# An antibody Fv against a DUF1573 domain

A tyrosine in a loop stood out at this site on the DUF1573 domain-containing protein from a Saprospiraceae bacterium, alongside strands bearing aliphatic and small polar side chains. Every structure and binding effect described here was computed, not measured.

Target: MKNLRSLYLFRLLGLVLIAGTFSTGCISAQQTTSGNPASGDVLQFEYTHVSFGPVVKGQTRDTVYHFTNISNEPVQIDLVSACDCTTYTYPEEPIPPGGKGTLAVTFDSSSKEENETLTVDIILKNVNPATGYAYVYQVSYDFDLKLK

Starting Fv: VH: EVQLQESGPSLVKPSQTLSLTCSVTGDSKSLPVFSWIRKFPGNKLEYMGYIYESGNTYYHPSLKSRISITRDTSKNQYYLQLNSVTTEDTATYYCASNQLDVWGAGTTVTVSS VL: DIVLTQSPATLSVTPGDSVSLSCRASQSVSHFLHWYQQKSHESPRLLIKYAKFLESGIPSRFSGSGSGTDFTLSINSVETEDFGMYFCQQVHEQPLTFGGGTKLEIK

This is the structural model for those sequences.
């Protein structure tokens, strides 16, 4: 696991331009696109997007996002922000350097009327030194809604 | 529990340097960022800047030429220095931790001749 | 800089009333908006993080909603201890900025 100095350099945000334009929002596993302005990372996700495909209104779908603490300090999730249609579980304890964690997500399609891409924001207690803000990671999913 | 307390002069003359201290008590090892915020007469709040545990700082662009935020880890203290003050720097000054979830009591500084 | 406009400037109510305080941003701040309470002679107190998440120890009569540019702080059944100033703050981009505040006062 490489220790990327981009976490400490605010101007490195521009250096990810090639990767961000090529596969943004793709469900490809191991894609770790970040919308964070200071994308020097403390978490690395195996993938950040899931396509559920057909979902009959009223059904639920489950998925899990896998991540690793790639920093040299403990990482702890503060909170997760998502629509009311999304429920989730995440590790509440700090994840040590090199440690792994999961974000388990359940989508409930009962309130949906059309196809959507929905996001889940993962907000850390850890503060990004380049910005003074908490680290924020975004994962997402989409679905093809089928009415009965 | 973490507690923050500001100290320093209540009156500073124009063109002088304002120096304030934030003393931190309690378990502060999990708090990597300390900020300075000020509240002007008329209830306007301004985020002045921060210092991160590594020593990295951020300063509001309008203050960058005259502000300095430093720390002394052996004393668990954080310092604000604001050079060349004017009457427009009259305010209540606060230190705060992390995402502004713990605030000091504030100290009022008047800049007047 | 992102400007936050709070309205109304003053809101006079009787204890037991339910109220809503508005914060409008000059450009989208997504969900990155916090709410603070400041009573006379006290420091600010964080109430709501990221538009809708109640800070630990804050009564459930407080709630937050909104995203993008329009945000609301709601107090269901105002209590006498709730009177004071309320500020919104965006934490989307530097410099971090605050709204001008809403004074909640007894009618």
């Amino acid at each position: 696991m490489k220790n990327l100095r981009s976490l400490y350099l605010f101007r490195l945000l521009g250096l990810v331009l090639i990767a961000g334009t090529f596969s943004t929002g793709c469900i490809s596993a191991q894609q770790t696109t970040s919308g964070n302005p200071a994308s020097g990372d403390v978490l690395q996700f195996e993938y950040t997007h899931v396509s559920f495909g057909p979902v009959v209104k009223g059904q639920t779908r489950d998925t899990v996002y896998h991540f690793t603490n790639i920093s040299n300090e403990p990482v702890q999730i503060d909170l997760v922000s998502a629509c009311d249609c999304t429920t989730y579980t995440y590790p509440e304890e700090p994840i040590p350097p090199g440690g792994k964690g999961t974000l388990a997500v359940t989508f409930d399609s009962s309130s949906k009327e059309e196809n959507e891409t929905l996001t889940v924001d993962i907000i850390l207690k850890n503060v990004n030194p380049a910005t003074g803000y908490a680290y924020v990671y975004q994962v997402s999913y989409d679905f093809d809604l089928k009415l009965k | 529990e973490v507690q923050l307390q500001e100290s320093g002069p209540s009156l500073v003359k124009p063109s002088q340097t304002l120096s304030l201290t934030c003393s931190v008590t309690g378990d502060s090892k999990s708090l990597p960022v300390f900020s300075w915020i000020r509240k002007f007469p008329g209830n306007k709040l301004e985020y002045m800047g921060y210092i991160y545990e590594s020593g990295n700082t951020y300063y509001h662009p309008s203050l960058k030429s005259r502000i300095s935020i430093t720390r002394d880890t052996s004393k668990n203290q954080y310092y604000l220095q604001l050079n060349s003050v004017t009457t427009e720097d009259t305010a209540t000054y606060y230190c705060a931790s992390n995402q502004l979830d713990v605030w000091g009591a504030g100290t009022t500084v008047t800049v007047s001749s | 800089d992102i400007v936050l406009t709070q309205s109304p400037a003053t809101l006079s109510v009787t204890p037991g009333d339910s109220v809503s305080l508005s914060c409008r941003a000059s450009q989208s701040v997504s969900h990155f908006l916090h709410w603070y309470q400041q009573k006379s002679h006290e420091s600010p107190r964080l109430l709501i993080k990221y538009a809708k998440f109640l800070e630990s120890g804050i009564p459930s009569r407080f709630s937050g909603s909104g995203s993008g540019t329009d945000f609301t702080l709601s107090i269901n059944s105002v209590e006498t201890e709730d009177f004071g100033m309320y500020f919104c703050q965006q934490v989307h981009e530097q410099p971090l900025t605050f709204g001008g505040g809403t004074k909640l006062e007894i009618k």

H: and L: mark the binder's heavy and light chains, each numbered sequentially; target residues have no prefix. Each mutant was compared with the template, the best design up to that point.

## The heavy-chain contacts and their surroundings

The first mutant combined H:N56P (CDR-H2), L:Y50I (CDR-L2), L:V91K and L:E93L (both CDR-L3), and it scored below the template. L:Tyr50 had packed against Leu79 and Ile123, while H:Asn56 only grazed Pro129, L:Val91 grazed Tyr133 and L:Glu93 had no steady partner. No reliable pose emerged, and no single swap could be blamed.

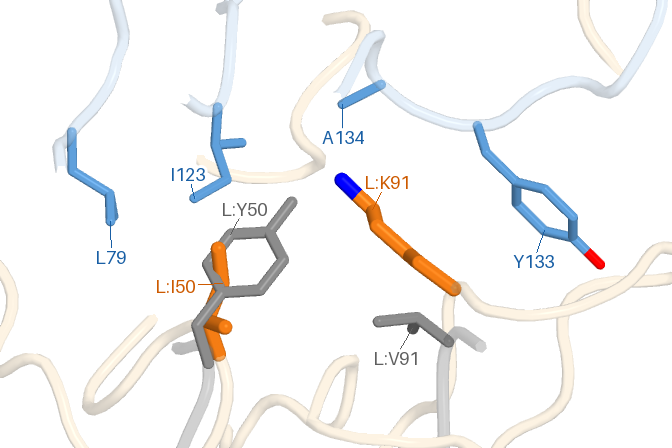
L:Y50I and L:V91K near Leu79, Ile123, Tyr133 and Ala134, with old side chains gray, new ones orange and target residues blue. The close-ups each come from a single predicted structure, whose polar contacts are dashed; a bond that most other predictions lack is treated as absent in the text.

With H:Y50T in CDR-H2, predicted affinity fell. The tyrosine had lain against Thr131 and Gly132 and hydrogen-bonded to the backbone of Pro129 and Gly132. The mutant could not be placed confidently; threonine was probably too short to reach this loop.

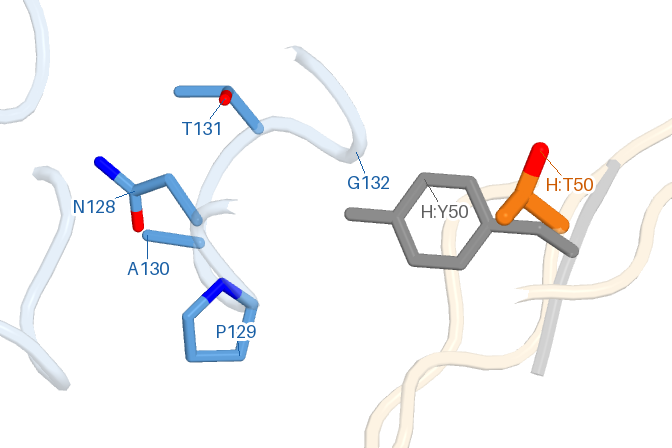
H:Y50T, laid onto the template's pose, beside the loop from Asn128 to Gly132.

H:V33I in CDR-H1 was inferior by the score. Valine had rested on Val127, and isoleucine left the pose uncertain. There may have been no room for an extra carbon.

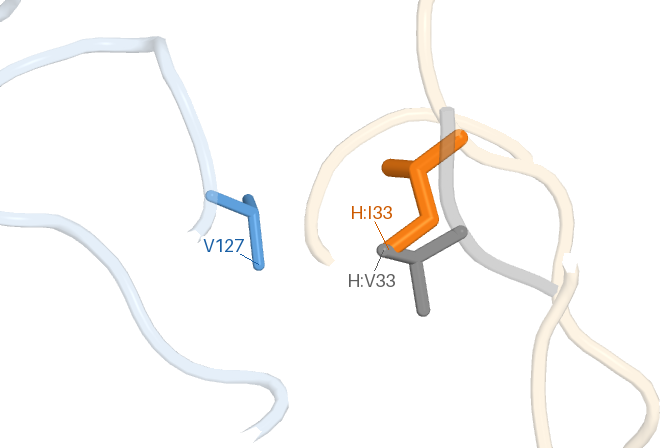
H:V33I beside Val127.

Predicted binding was much stronger with H:Y52H in CDR-H2. Histidine kept the tyrosine's hydrogen bond to the Val127 backbone and its packing on Pro129, but stopped packing on Val127. The pose shifted, bringing H:Asn56 against Pro129 and giving L:His92 a backbone hydrogen bond to Tyr133. The smaller ring may have let the Fv settle better. This mutant became the template.

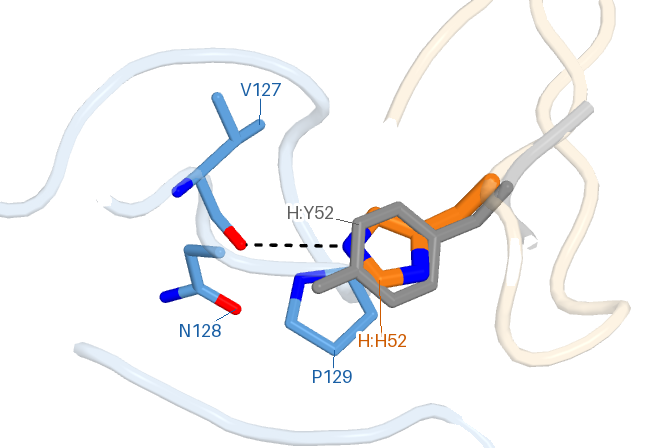
H:Y52H near Val127, Asn128 and Pro129, with the old binder laid onto the new pose.

## The light chain along the strands

A mutant carrying H:Q99M (CDR-H3), L:F32W (CDR-L1), L:F53L (CDR-L2) and L:E93H (CDR-L3) scored far below the template. L:Phe32 had packed on Val136 and L:Phe53 on Leu79 and Ser81; the other two residues had only brushed the loop around Tyr133. Without a dependable pose, the four effects could not be separated.

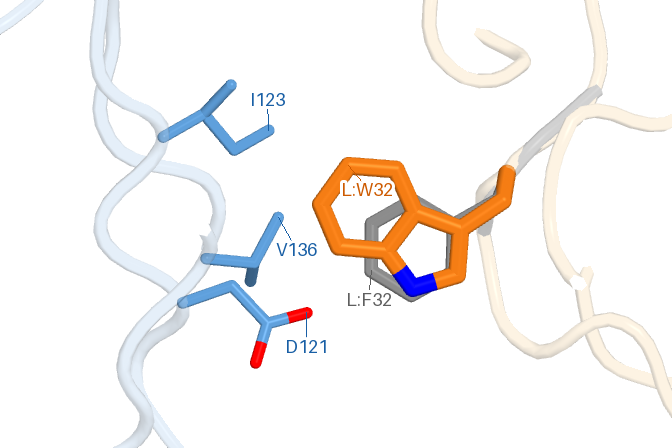
L:F32W, laid onto the template's pose, near Asp121, Ile123 and Val136.

L:F53M alone was expected to reduce affinity sharply. Methionine still touched Leu79 but gave up Ser81, the pose moved, and L:His92 lost its bond to Tyr133. A flat ring seemed to suit this stretch better than a flexible chain.

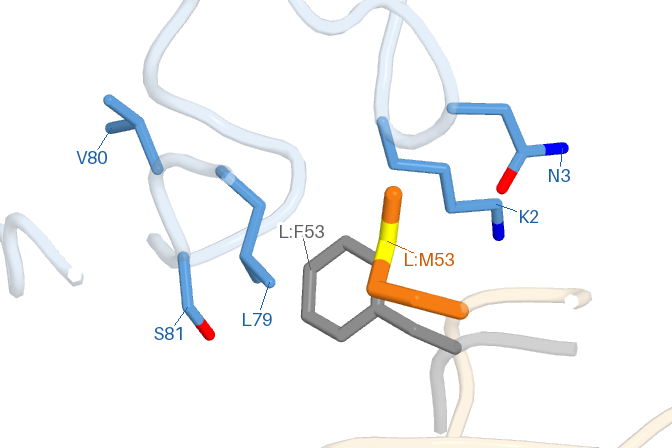
L:F53M beside Leu79, Val80 and Ser81.

Together, H:D101I (CDR-H3), L:H31F and L:F32L (CDR-L1), and L:Q94L (CDR-L3) raised predicted affinity. Where L:His31 had barely met Ser81 and Asp121, phenylalanine packed on both and on Ala82, adding a backbone hydrogen bond to Asp121. L:Ser30 also bonded to Asp121, and L:Leu32 kept the Val136 contact. L:Leu94 gave up the glutamine's bond to the Thr131 backbone, while H:101 had no steady contact before or after.

Elsewhere, H:Val33 moved from Val127 to Gly132, H:His52 lost its Val127 bond, and H:Asn56 left Pro129. Closer seating of CDR-L1 plausibly outweighed these losses, though this mutant isolated no swap. All four were carried forward.

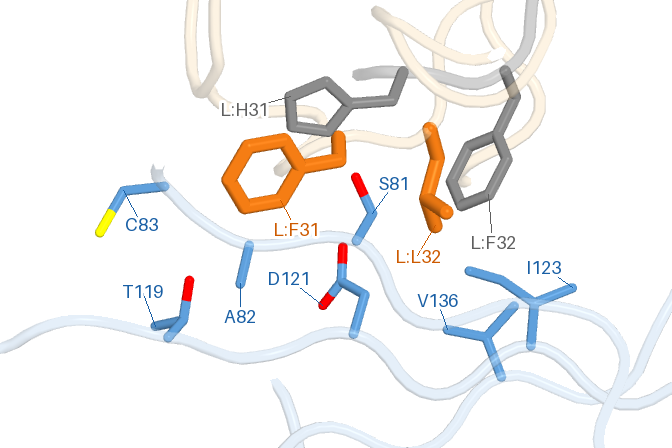
L:H31F and L:F32L near Ser81, Ala82, Asp121, Ile123 and Val136.

L:F53H was superior by the score and joined the template. Phenylalanine had simply packed on Leu79, Val80 and Ser81. Histidine kept the Leu79 contact and hydrogen-bonded to Ser81 and the Val80 backbone, while neighbouring L:Lys52 gained a salt bridge with Asp84. A small polar ring apparently served both the greasy and polar parts of this strand.

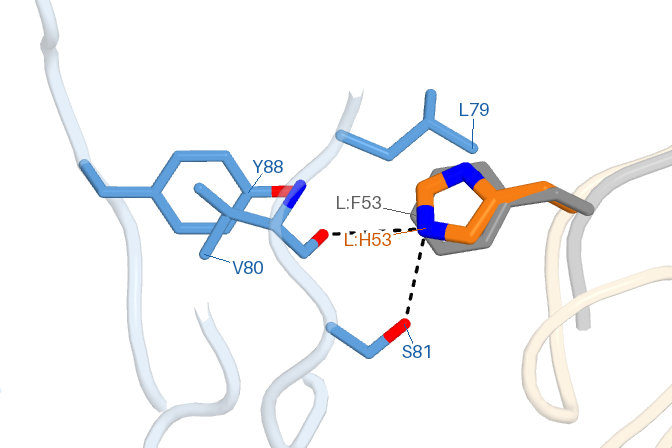
L:F53H with Leu79, Val80, Ser81 and Tyr88.

## Around Gly132, Val136 and the Leu79 strand

H:V33S left predicted affinity essentially unchanged. Serine barely reached Gly132, where valine had packed. H:Tyr50 gained packing on Ala130, and H:Gln99 and L:Gln89 bonded to the Ala134 backbone and Tyr133, respectively. However, L:His92 lost its Tyr133 bond, and L:Leu94 lost packing it had by then made on Thr131 and Tyr133. The changes seemingly cancelled, and valine stayed.

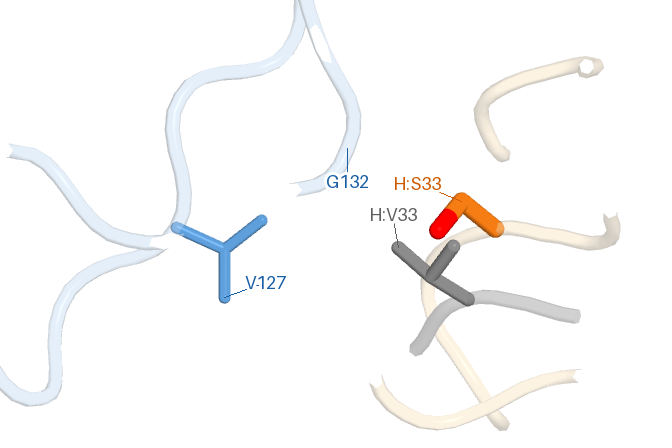
H:V33S near Val127 and Gly132.

Predicted binding was far weaker with L:L32Y. Tyrosine packed on Val136 as leucine had, but the pose shifted and L:Ser30 lost hydrogen bonds to Asp121 and Gln138. New heavy-chain contacts with Val127, Pro129 and Ala134 did not compensate. The bulkier ring probably pushed CDR-L1 out of position.

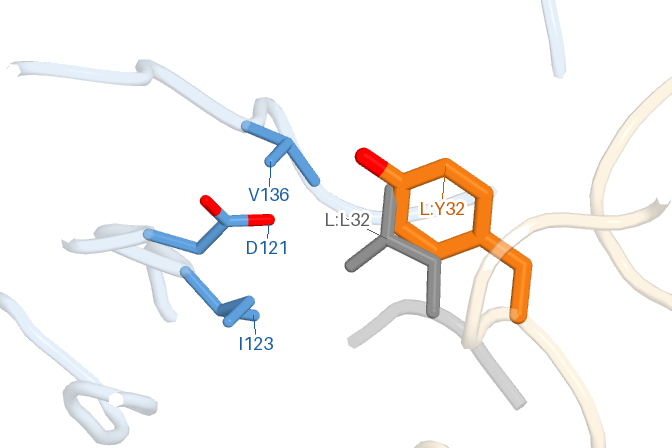
L:L32Y beside Asp121, Ile123 and Val136.

The framework swap L:K49L scored level with the template and was not kept. Lysine, which in the starting design had formed a salt bridge with Asp78, now packed on Leu79, and leucine did the same. A hydrocarbon stretch appeared sufficient here.

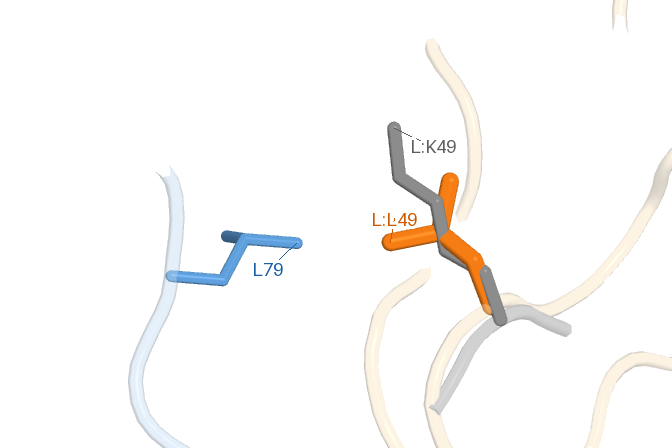
L:K49L beside Leu79.

L:H53Y was expected to reduce affinity. Tyrosine packed along Leu79, Val80 and Ser81, kept the Val80 backbone bond and added one to Tyr88. Yet the Ser81 hydrogen bond disappeared, as did the L:Lys52 salt bridge and the packing of L:Lys49 on Leu79. The longer ring may have gained its contacts at its neighbours' expense.

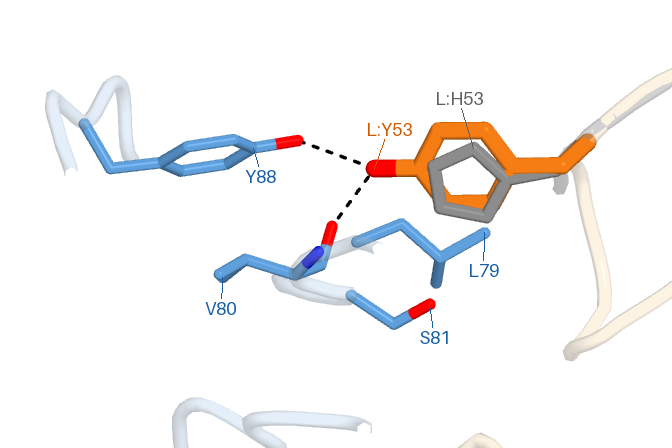
L:H53Y with Leu79, Val80, Ser81 and Tyr88.

With L:L32F, which restored the original residue, predicted affinity fell steeply. The Val136 contact remained, but the pose shifted, H:Val33 and H:His52 returned to Val127, and both L:Ser30 bonds broke. Since tyrosine had behaved similarly, ring bulk rather than the hydroxyl was the likely cause. This reversal showed that leucine mattered in this template.

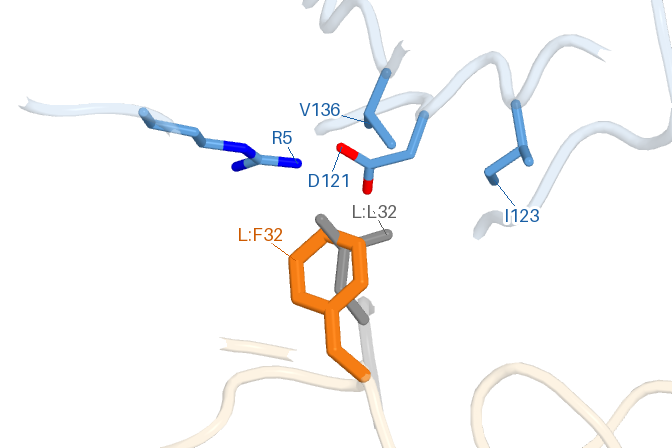
L:L32F beside Asp121, Ile123 and Val136.

L:F31M scored below the template. Methionine retained the packing on Ser81, Ala82 and Asp121 and the backbone bond to Asp121, and H:Gln99 gained a bond to the Ala134 backbone. The contacts did not explain the drop.

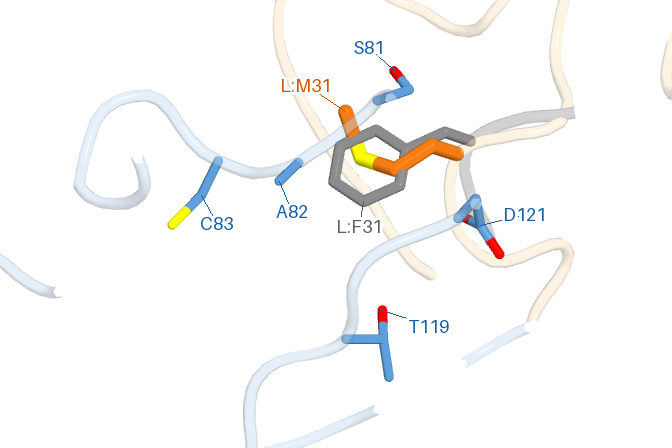
L:F31M near Ser81, Ala82 and Asp121.

## The whole interface

The best design carried H:Y52H, H:D101I, L:H31F, L:F32L, L:F53H and L:Q94L. It scored far above the starting Fv, and its interface was predicted with confidence.

Final Fv: VH: EVQLQESGPSLVKPSQTLSLTCSVTGDSKSLPVFSWIRKFPGNKLEYMGYIHESGNTYYHPSLKSRISITRDTSKNQYYLQLNSVTTEDTATYYCASNQLIVWGAGTTVTVSS VL: DIVLTQSPATLSVTPGDSVSLSCRASQSVSFLLHWYQQKSHESPRLLIKYAKHLESGIPSRFSGSGSGTDFTLSINSVETEDFGMYFCQQVHELPLTFGGGTKLEIK

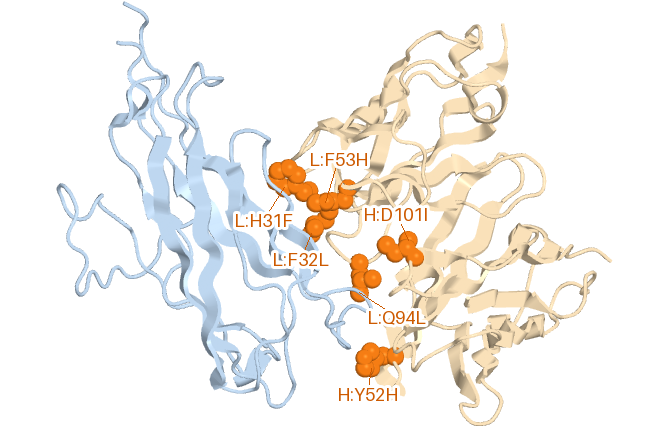
The final complex, with the target pale blue, the binder pale orange and side chains that differ from the start as orange spheres.

On the loop from Pro129 to Tyr133, the predictions favored tyrosine at H:50 for backbone hydrogen bonds and compact histidine at H:52 against Pro129. L:Leu94 and L:Leu96 packed on Tyr133. On the strands, they favored phenylalanine at L:31 over Ser81 and Ala82, and leucine at L:32 on Val136, with L:Ser30 bonding to Asp121 and Gln138. L:Tyr50 covered Leu79 and Ile123, while L:53 did best with a small ring able to hydrogen-bond, alongside the L:Lys52 salt bridge to Asp84.

Serine at H:33 and leucine at L:49 were tolerated. The predictions argued against aromatic bulk at L:32 in the final arrangement, methionine at L:31 or L:53, tyrosine in place of L:His53, and, in the starting pose, a shorter H:50 or a larger H:33.